# An antibody Fv against a bacterial T9SS type A sorting domain-containing protein

Our target is a bacterial T9SS type A sorting domain-containing protein, or possibly one domain of it: MPGTDLDQIRIVPNPYHIRAQDLQYGRDAASANRITFFNLPPKCTIKIFTERGDLVKTIEHTDNSGDESWNSLTDARQTIVSGLYIAYFETPEGESVYKKFIVIR

Our starting binder is an antibody Fv: VH: QVQLVQSGAEVKKPGASVKVSCKASGYTYIELQTSWVRQAPGQGIEWMGWIDIDGDNANYAQKVQGRVTMTTDRSTSTAYMDLRSLRSDDTAVYYCARKFFVIDQDNGDIRESEVWGQGTTVTVSS VL: DVVMTQSPLSLPVTLGQPASISCRSSQSLVTSYGNNRLNWFQQRPGQSPRRLIYKATNRDSGVPDRFSGSGSGTDFTLKISRVEAEDVGFYYCMQDLRPPYTFGGGTKVEIK

Predicted structure:
């Protein structure tokens, strides 16, 4: 269930295609518009930055699962734009990793 | 090249409050966390707490819990430490330290860097 | 709280000779991922602290290679292979595994 190796964290889908999800009539919007993080430790903080270094989202993963999802909205409730993003993951013990992912609008 | 510039020295009476600022100057890429420590005259270093970049998560040393509030202002790259109900044993030099991502110029990779402020002397006396 | 104990408290050294500083923690500093959350700091006279070593063995950027860290679990060592005049000052170990993060009492390095 939860991951035991921070290097195995994966971001899916990558690239993430916003427009494809907007065309899916009849689907639950929450399930249609999500970026999912897999192989997470039981607890961690997730911070999403733009390539330029702007923080767009903080997610506290505390449910002891290996999975977390995000609706691709910033903390200011704005849809993210196309580009390269950096996800930073930090455990309570201070272990951390970053992963890059691509968004296509 | 990044420097952390702290606010100037302060002289306070017991029972007062002090608010120390810690501002990044120069170009920063990604700021992650600011920590605060203090060092009484002729003594070692005591950790007071940290606050993350977005200001939502903070962790305070139990010794100062209830008297300290740490805050951030991302628009100015400034962190603040507010210590209340001052006592004579709060006399110390207060330092901030901030964790950053920087871009490694050789390969474009990201690495963590830690920078310290110059210190702020706070004197508490009657 | 995790207690950090340094020895010696005072370390007079001869220029060009090696120096060694010991740090013991009251609890293991190993994370679930096998890393040691042990740091070494240098504080030159009149200056703010500077991190030399993180995760017990990794030199921070810009730190001369004469500084090295070793050890694991509860026992750690900072070594200076050949002491230079600018190495005078205080050295502190620090754990950042469990809040409150704690420092050792310091070791004063001075030229005899």
């Amino acid at each position: 269930m939860p991951g035991t190796d921070l290097d195995q964290i994966r971001i899916v889908p990558n690239p993430y295609h916003i427009r494809a999800q907007d065309l899916q009539y009849g689907r639950d919007a929450a399930s249609a518009n999500r970026i999912t993080f897999f192989n997470l430790p039981p607890k961690c903080t997730i911070k999403i930055f733009t390539e330029r270094g702007d923080l767009v989202k903080t997610i506290e993963h505390t449910d002891n699962s290996g999975d977390e999802s995000w609706n691709s909205l910033t903390d200011a409730r704005q849809t993210i734009v196309s580009g390269l993003y950096i996800a930073y993951f930090e455990t309570p013990e201070g272990e951390s990793v970053y992963k890059k992912f691509i968004v296509i609008r | 090249q990044v420097q952390l510039v702290q606010s100037g020295a302060e002289v306070k009476k017991p029972g007062a409050s002090v608010k120390v600022s810690c501002k990044a100057s120069g170009y920063t890429y990604i700021e992650l966390q600011t920590s605060w420590v203090r060092q009484a005259p002729g003594q070692g270093i005591e950790w007071m707490g940290w606050i993350d970049i977005d200001g939502d998560n903070a962790n305070y040393a139990q010794k100062v819990q209830g008297r300290v509030t740490m805050t951030t202002d991302r628009s100015t790259s400034t962190a603040y430490m507010d210590l209340r109900s001052l006592r004579s044993d709060d006399t110390a030099v207060y330092y901030c330290a901030r964790k950053f991502f920087v871009i490694d110029q050789d390969n474009g990779d990201i690495r963590e860097s830690e920078v310290w402020g110059q210190g702020t002397t706070v004197t508490v006396s009657s | 709280d995790v207690v950090m104990t340094q020895s010696p408290l005072s370390l007079p050294v001869t220029l060009g000779q090696p120096a060694s500083i010991s740090c013991r923690s009251s609890q293991s500093l190993v994370t679930s991922y096998g890393n040691n959350r042990l740091n070494w700091f240098q504080q030159r006279p009149g200056q703010s602290p500077r991190r030399l070593i993180y995760k017990a063995t990794n030199r921070d950027s810009g730190v001369p290679d004469r500084f090295s860290g070793s050890g694991s679990g509860t026992d750690f060592t900072l070594k200076i292979s050949r002491v230079e005049a600018e190495d005078v000052g205080f050295y502190y170990c620090m754990q950042d595994l469990r809040p409150p993060y704690t420092f050792g009492g310091g070791t004063k390095v001075e030229i005899k």

The site is mostly strands and loops. The target offers a hydrophobic patch at Phe49, Ile86, Tyr88 and Tyr98, a loop from Glu51 to Gly53, a positive Lys47, and an acidic stretch at Glu93, Gly94 and Glu95. Numbering runs sequentially along each chain. I call binder residues heavy or light, and the partners they touch are always the target's.

Every structure and outcome here is computed, with no experiment behind it. We compare each mutant with the parent sequence, the best design up to that point.

Mutant 1. We combine heavy p.Ile53Leu, heavy p.Lys99Glu and light p.Thr31Ser. In the parent, heavy Ile53 rests against Lys47, heavy Lys99 forms a salt bridge with Glu90, and light Thr31 touches Glu93 and hydrogen-bonds to Glu95. Predicted binding goes down sharply. Light Ser31 keeps the hydrogen bond, but neither new heavy residue holds a steady contact. Placing an acid near Glu90 may be costly, though we cannot separate the mutations.

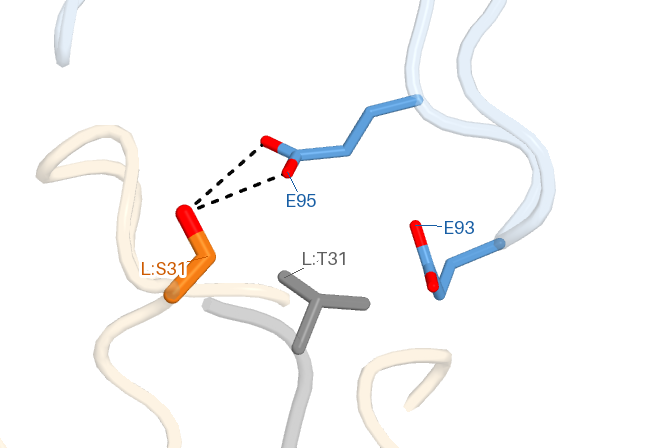
Light p.Thr31Ser beside target Glu93 and Glu95, with the old side chain gray, the new one orange and the target blue. Here and below, any dashes link polar atoms that lie close in one sampled model; a bond that most other predictions lack is treated as absent in the text.

Mutant 2. Here we have heavy p.Tyr29Trp, heavy p.Glu112Asp and light p.Tyr33Asp. Heavy Tyr29, in CDR-H1, lies along Arg52 and Gly53 and hydrogen-bonds to the Glu51 backbone. Heavy Glu112 hydrogen-bonds to Tyr88, and light Tyr33 covers Thr4, Leu6 and Glu95. The predicted effect is much weaker binding. No reliable complex emerges, so I can only suggest that an acid near Glu95 is one liability.

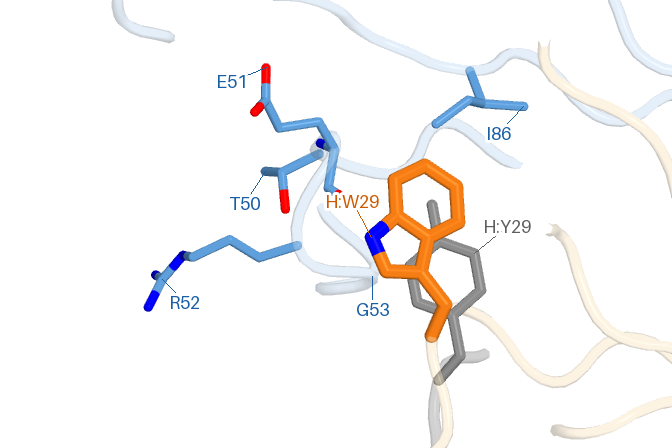
Heavy p.Tyr29Trp with target Glu51, Arg52 and Gly53.

Mutant 3. Light p.Arg37Gln replaces a CDR-L1 arginine that leans on Gly94 and hydrogen-bonds to its backbone. Checked computationally, it looks like a major downgrade. The glutamine bonds to the Glu93 backbone instead. This acidic stretch probably prefers arginine's reach and positive charge, even without a salt bridge.

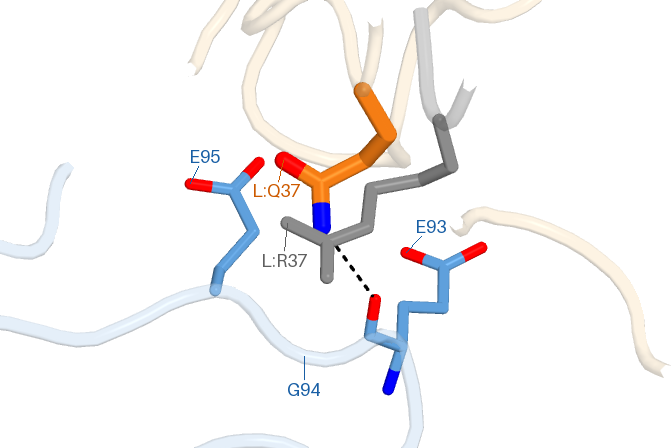
Light p.Arg37Gln with target Glu93, Gly94 and Glu95.

Mutant 4. Heavy p.Asp52Glu lengthens a CDR-H2 acid that sits against Lys47, pairs with its charge and lies close to Glu60. The mutant is predicted to underperform the parent. The salt bridge survives, but heavy Ile53 leaves Lys47, heavy Asp54 leaves Thr58, and heavy Lys99 loses Glu90. The extra methylene seems to unsettle its neighbours.

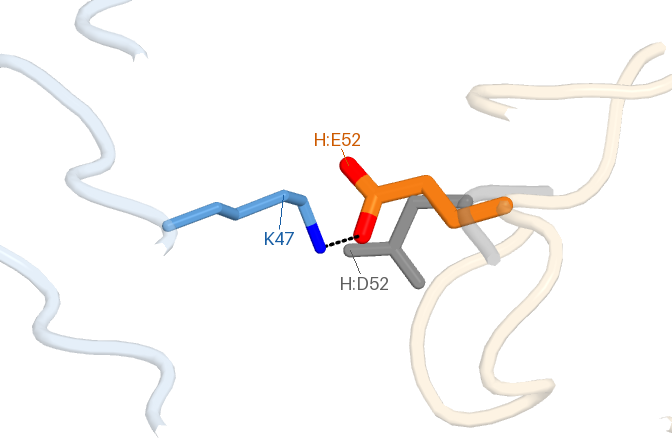
Heavy p.Asp52Glu with target Lys47.

Mutant 5. Now take heavy p.Phe101Arg, heavy p.Asp109Gln and light p.Leu97Met. Heavy Phe101 rests on Tyr88, heavy Asp109 grazes Tyr98, and light Leu97 meets Glu93. Together these are predicted to reduce affinity greatly, and the Fv finds no convincing placement. A charge on the hydrophobic patch is a plausible cause, but is not tested alone.

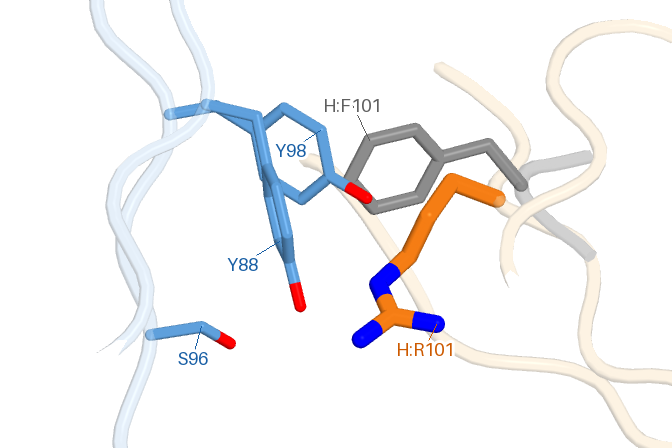
Heavy p.Phe101Arg with target Tyr88, Ser96 and Tyr98.

Mutant 6. This one carries heavy p.Ile110Pro, light p.Asn35Lys and light p.Arg37Leu. Heavy Ile110, in CDR-H3, touches Ile86 and Tyr98 and bonds to Tyr98 through its backbone. Light Asn35 hydrogen-bonds to Glu95, and light Arg37 holds Gly94. Predicted binding drops steeply, leaving no dependable structure. Proline lacks a backbone NH and leucine lacks arginine's charge, so either could contribute.

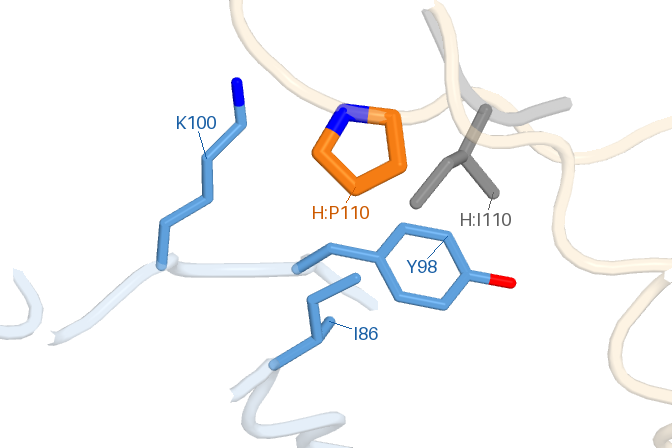
Heavy p.Ile110Pro with target Ile86, Tyr98 and Lys100.

Mutant 7. Next come heavy p.Ile53Phe, light p.Asn35Gly and light p.Arg37Asp, at positions touching Lys47, Glu95 and Gly94 respectively. Binding is expected to get far weaker. The complex is too uncertain to read, but deleting a hydrogen-bonding side chain and adding negative charge would both seem ill suited to the acidic stretch.

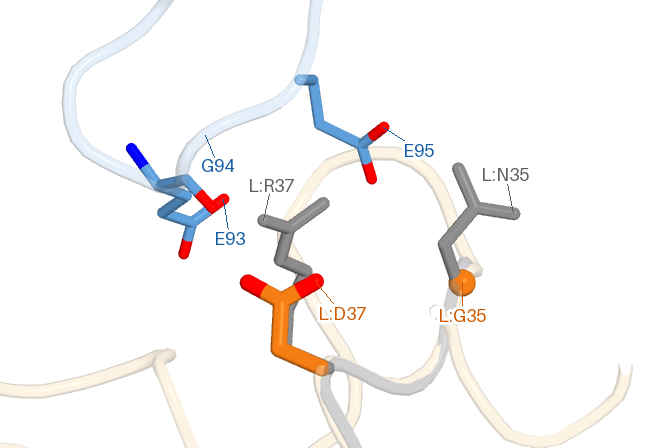
Light p.Arg37Asp and p.Asn35Gly, laid onto the parent's pose, with target Glu93, Gly94 and Glu95.

Mutant 8. Heavy p.Tyr29Asn removes the ring lying along the target's Glu51 to Gly53 loop. In the model, it looks like a downgrade. Asparagine makes no lasting contact, presumably because it is too short.

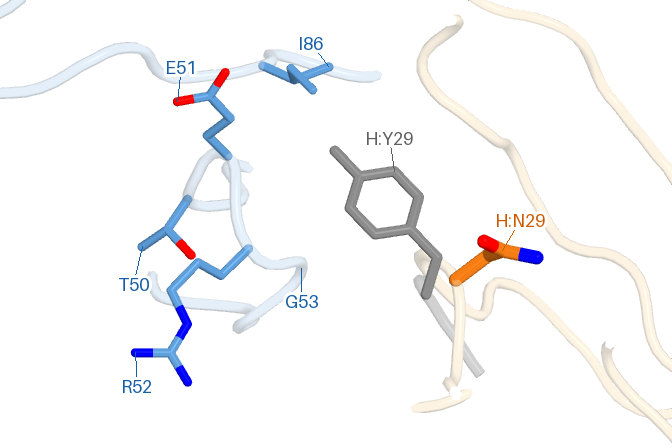
Heavy p.Tyr29Asn with target Glu51, Arg52 and Gly53.

Mutant 9. Heavy p.Tyr29Phe keeps that ring and removes the hydroxyl from the residue that bonds to Glu51. Its predicted binding falls short of the parent's. Phenylalanine only brushes Gly53, and heavy Asp52 and Ile53 no longer press against Lys47, despite new CDR-H3 contacts with Ile86 and Lys100. The hydroxyl may help seat the ring.

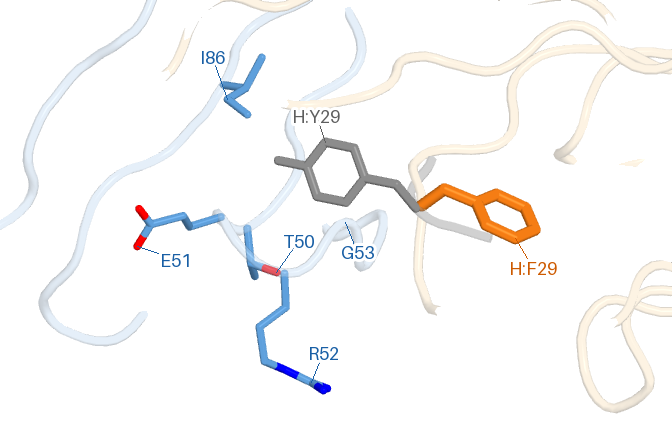
Heavy p.Tyr29Phe with target Glu51, Arg52 and Gly53.

Mutant 10. Heavy p.Leu32Phe enlarges a CDR-H1 residue nestled against Phe49 and Tyr88. The change is predicted to be strongly affinity-reducing. No trustworthy arrangement appears, and I infer that a rigid ring is too bulky here.

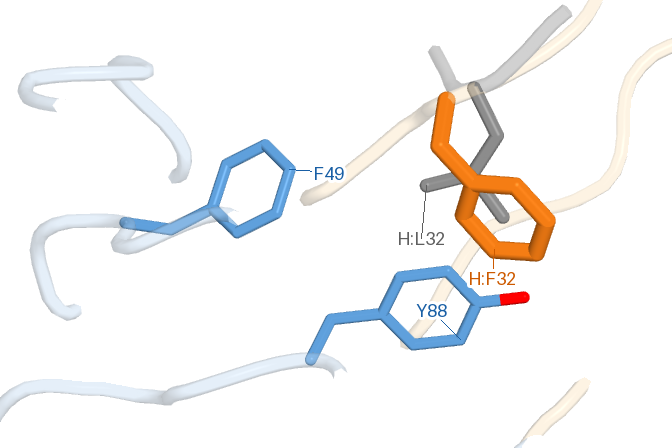
Heavy p.Leu32Phe with target Phe49 and Tyr88.

Mutant 11. Heavy p.Ile110Met exchanges the branched side chain on Ile86 and Tyr98 for an unbranched one. Predicted binding goes up, and this becomes the parent sequence. Methionine keeps the same partners and backbone bond, while heavy Asp52 loses its close fit against Lys47. The contacts do not explain the gain, though flexibility may help.

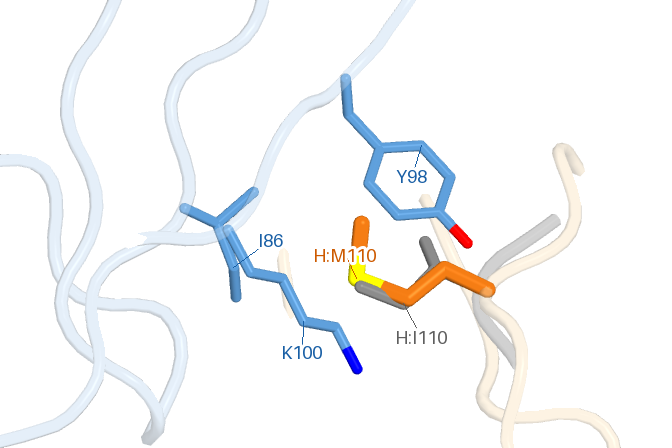
Heavy p.Ile110Met with target Ile86, Tyr98 and Lys100.

Mutant 12. We make heavy p.Tyr29Phe on the new parent, where tyrosine still touches Glu51, Arg52 and Gly53. The expected effect is weaker binding. Phenylalanine merely skims Arg52 and Gly53, again suggesting that the hydroxyl helps position the ring.

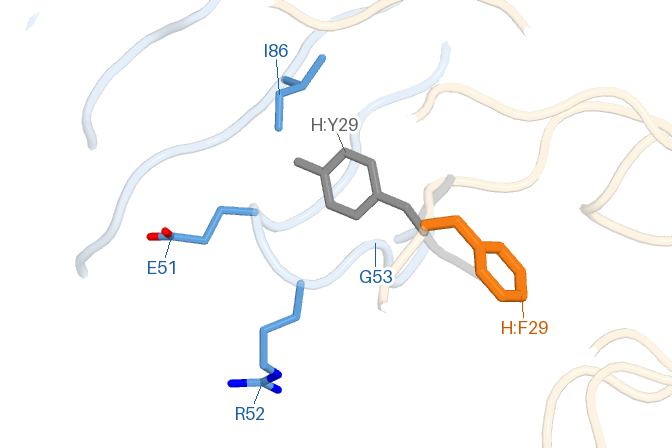
Heavy p.Tyr29Phe with target Glu51, Arg52, Gly53 and Ile86.

Mutant 13. Heavy p.Tyr29Phe, at that same loop, joins heavy p.Asn57Asp and light p.Tyr33Asn. Heavy Asn57 hydrogen-bonds to Glu60, and light Tyr33 spans Thr4, Leu6 and Glu95. By computation, this is a large downgrade. Both heavy positions disengage and light Asn33 retains only Glu95, although light Lys55 gains a salt bridge there. Repulsion from Glu60 and lost aromatic surface may add to the cost of heavy Phe29.

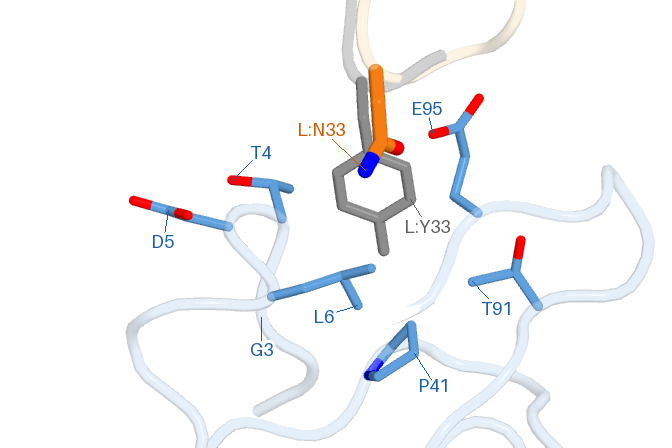
Light p.Tyr33Asn with target Thr4, Leu6 and Glu95.

Mutant 14. We combine heavy p.Ile30Met, heavy p.Met110Gln and light p.Leu97Tyr. Heavy Ile30 touches Phe49 and Gly53, heavy Met110 touches Ile86 and Tyr98, and light Leu97 touches Glu93. The mutant is predicted to outperform the parent, and we keep it. Heavy Met30 also reaches Ile86 and adds a backbone-to-backbone bond with Gly53. Heavy Gln110 stays on Tyr98 and bonds to the Ser96 backbone, heavy Ile103 settles onto Ile86 and Tyr98, and light Tyr97 keeps Glu93. Wider coverage of the hydrophobic patch may outweigh the loss of heavy Tyr29's bond to Glu51 and heavy Asp54's salt bridge to Lys47, but no single mutation can claim the credit.

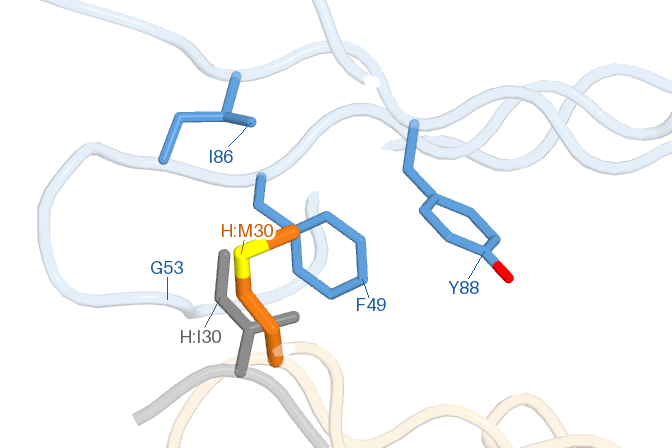
Heavy p.Ile30Met with target Phe49, Gly53, Ile86 and Tyr88.

Our best design, with a confidently modelled interface, differs from the start by heavy p.Ile30Met, heavy p.Ile110Gln and light p.Leu97Tyr: VH: QVQLVQSGAEVKKPGASVKVSCKASGYTYMELQTSWVRQAPGQGIEWMGWIDIDGDNANYAQKVQGRVTMTTDRSTSTAYMDLRSLRSDDTAVYYCARKFFVIDQDNGDQRESEVWGQGTTVTVSS VL: DVVMTQSPLSLPVTLGQPASISCRSSQSLVTSYGNNRLNWFQQRPGQSPRRLIYKATNRDSGVPDRFSGSGSGTDFTLKISRVEAEDVGFYYCMQDYRPPYTFGGGTKVEIK

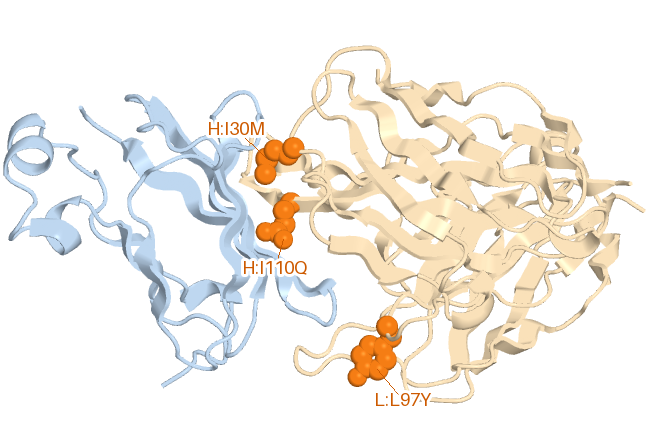
The final complex, with the target pale blue, the binder pale orange and the changed side chains as orange spheres.

So what does this target want? On its hydrophobic patch, the predictions favor leucine over phenylalanine at heavy 32, in a design that also has heavy Met30, Phe101 and Ile103. At heavy 110, they favor an unbranched side chain against Tyr98: methionine alone, or glutamine with its accompanying mutations. They prefer tyrosine at heavy 29 along Arg52 and Gly53, and the short aspartate at heavy 52 facing Lys47.

At the acidic stretch, they favor light Arg37, with light Thr31, Ser32 and Asn35 supplying hydrogen bonds and light Tyr33 and Tyr97 supplying surface. They argue against shrinking heavy Tyr29, enlarging heavy Leu32 or neutralizing light Arg37. More tentatively, since these changes come only in combinations, they discourage new acids near the target's glutamates, a charge at heavy 101 and proline at heavy 110.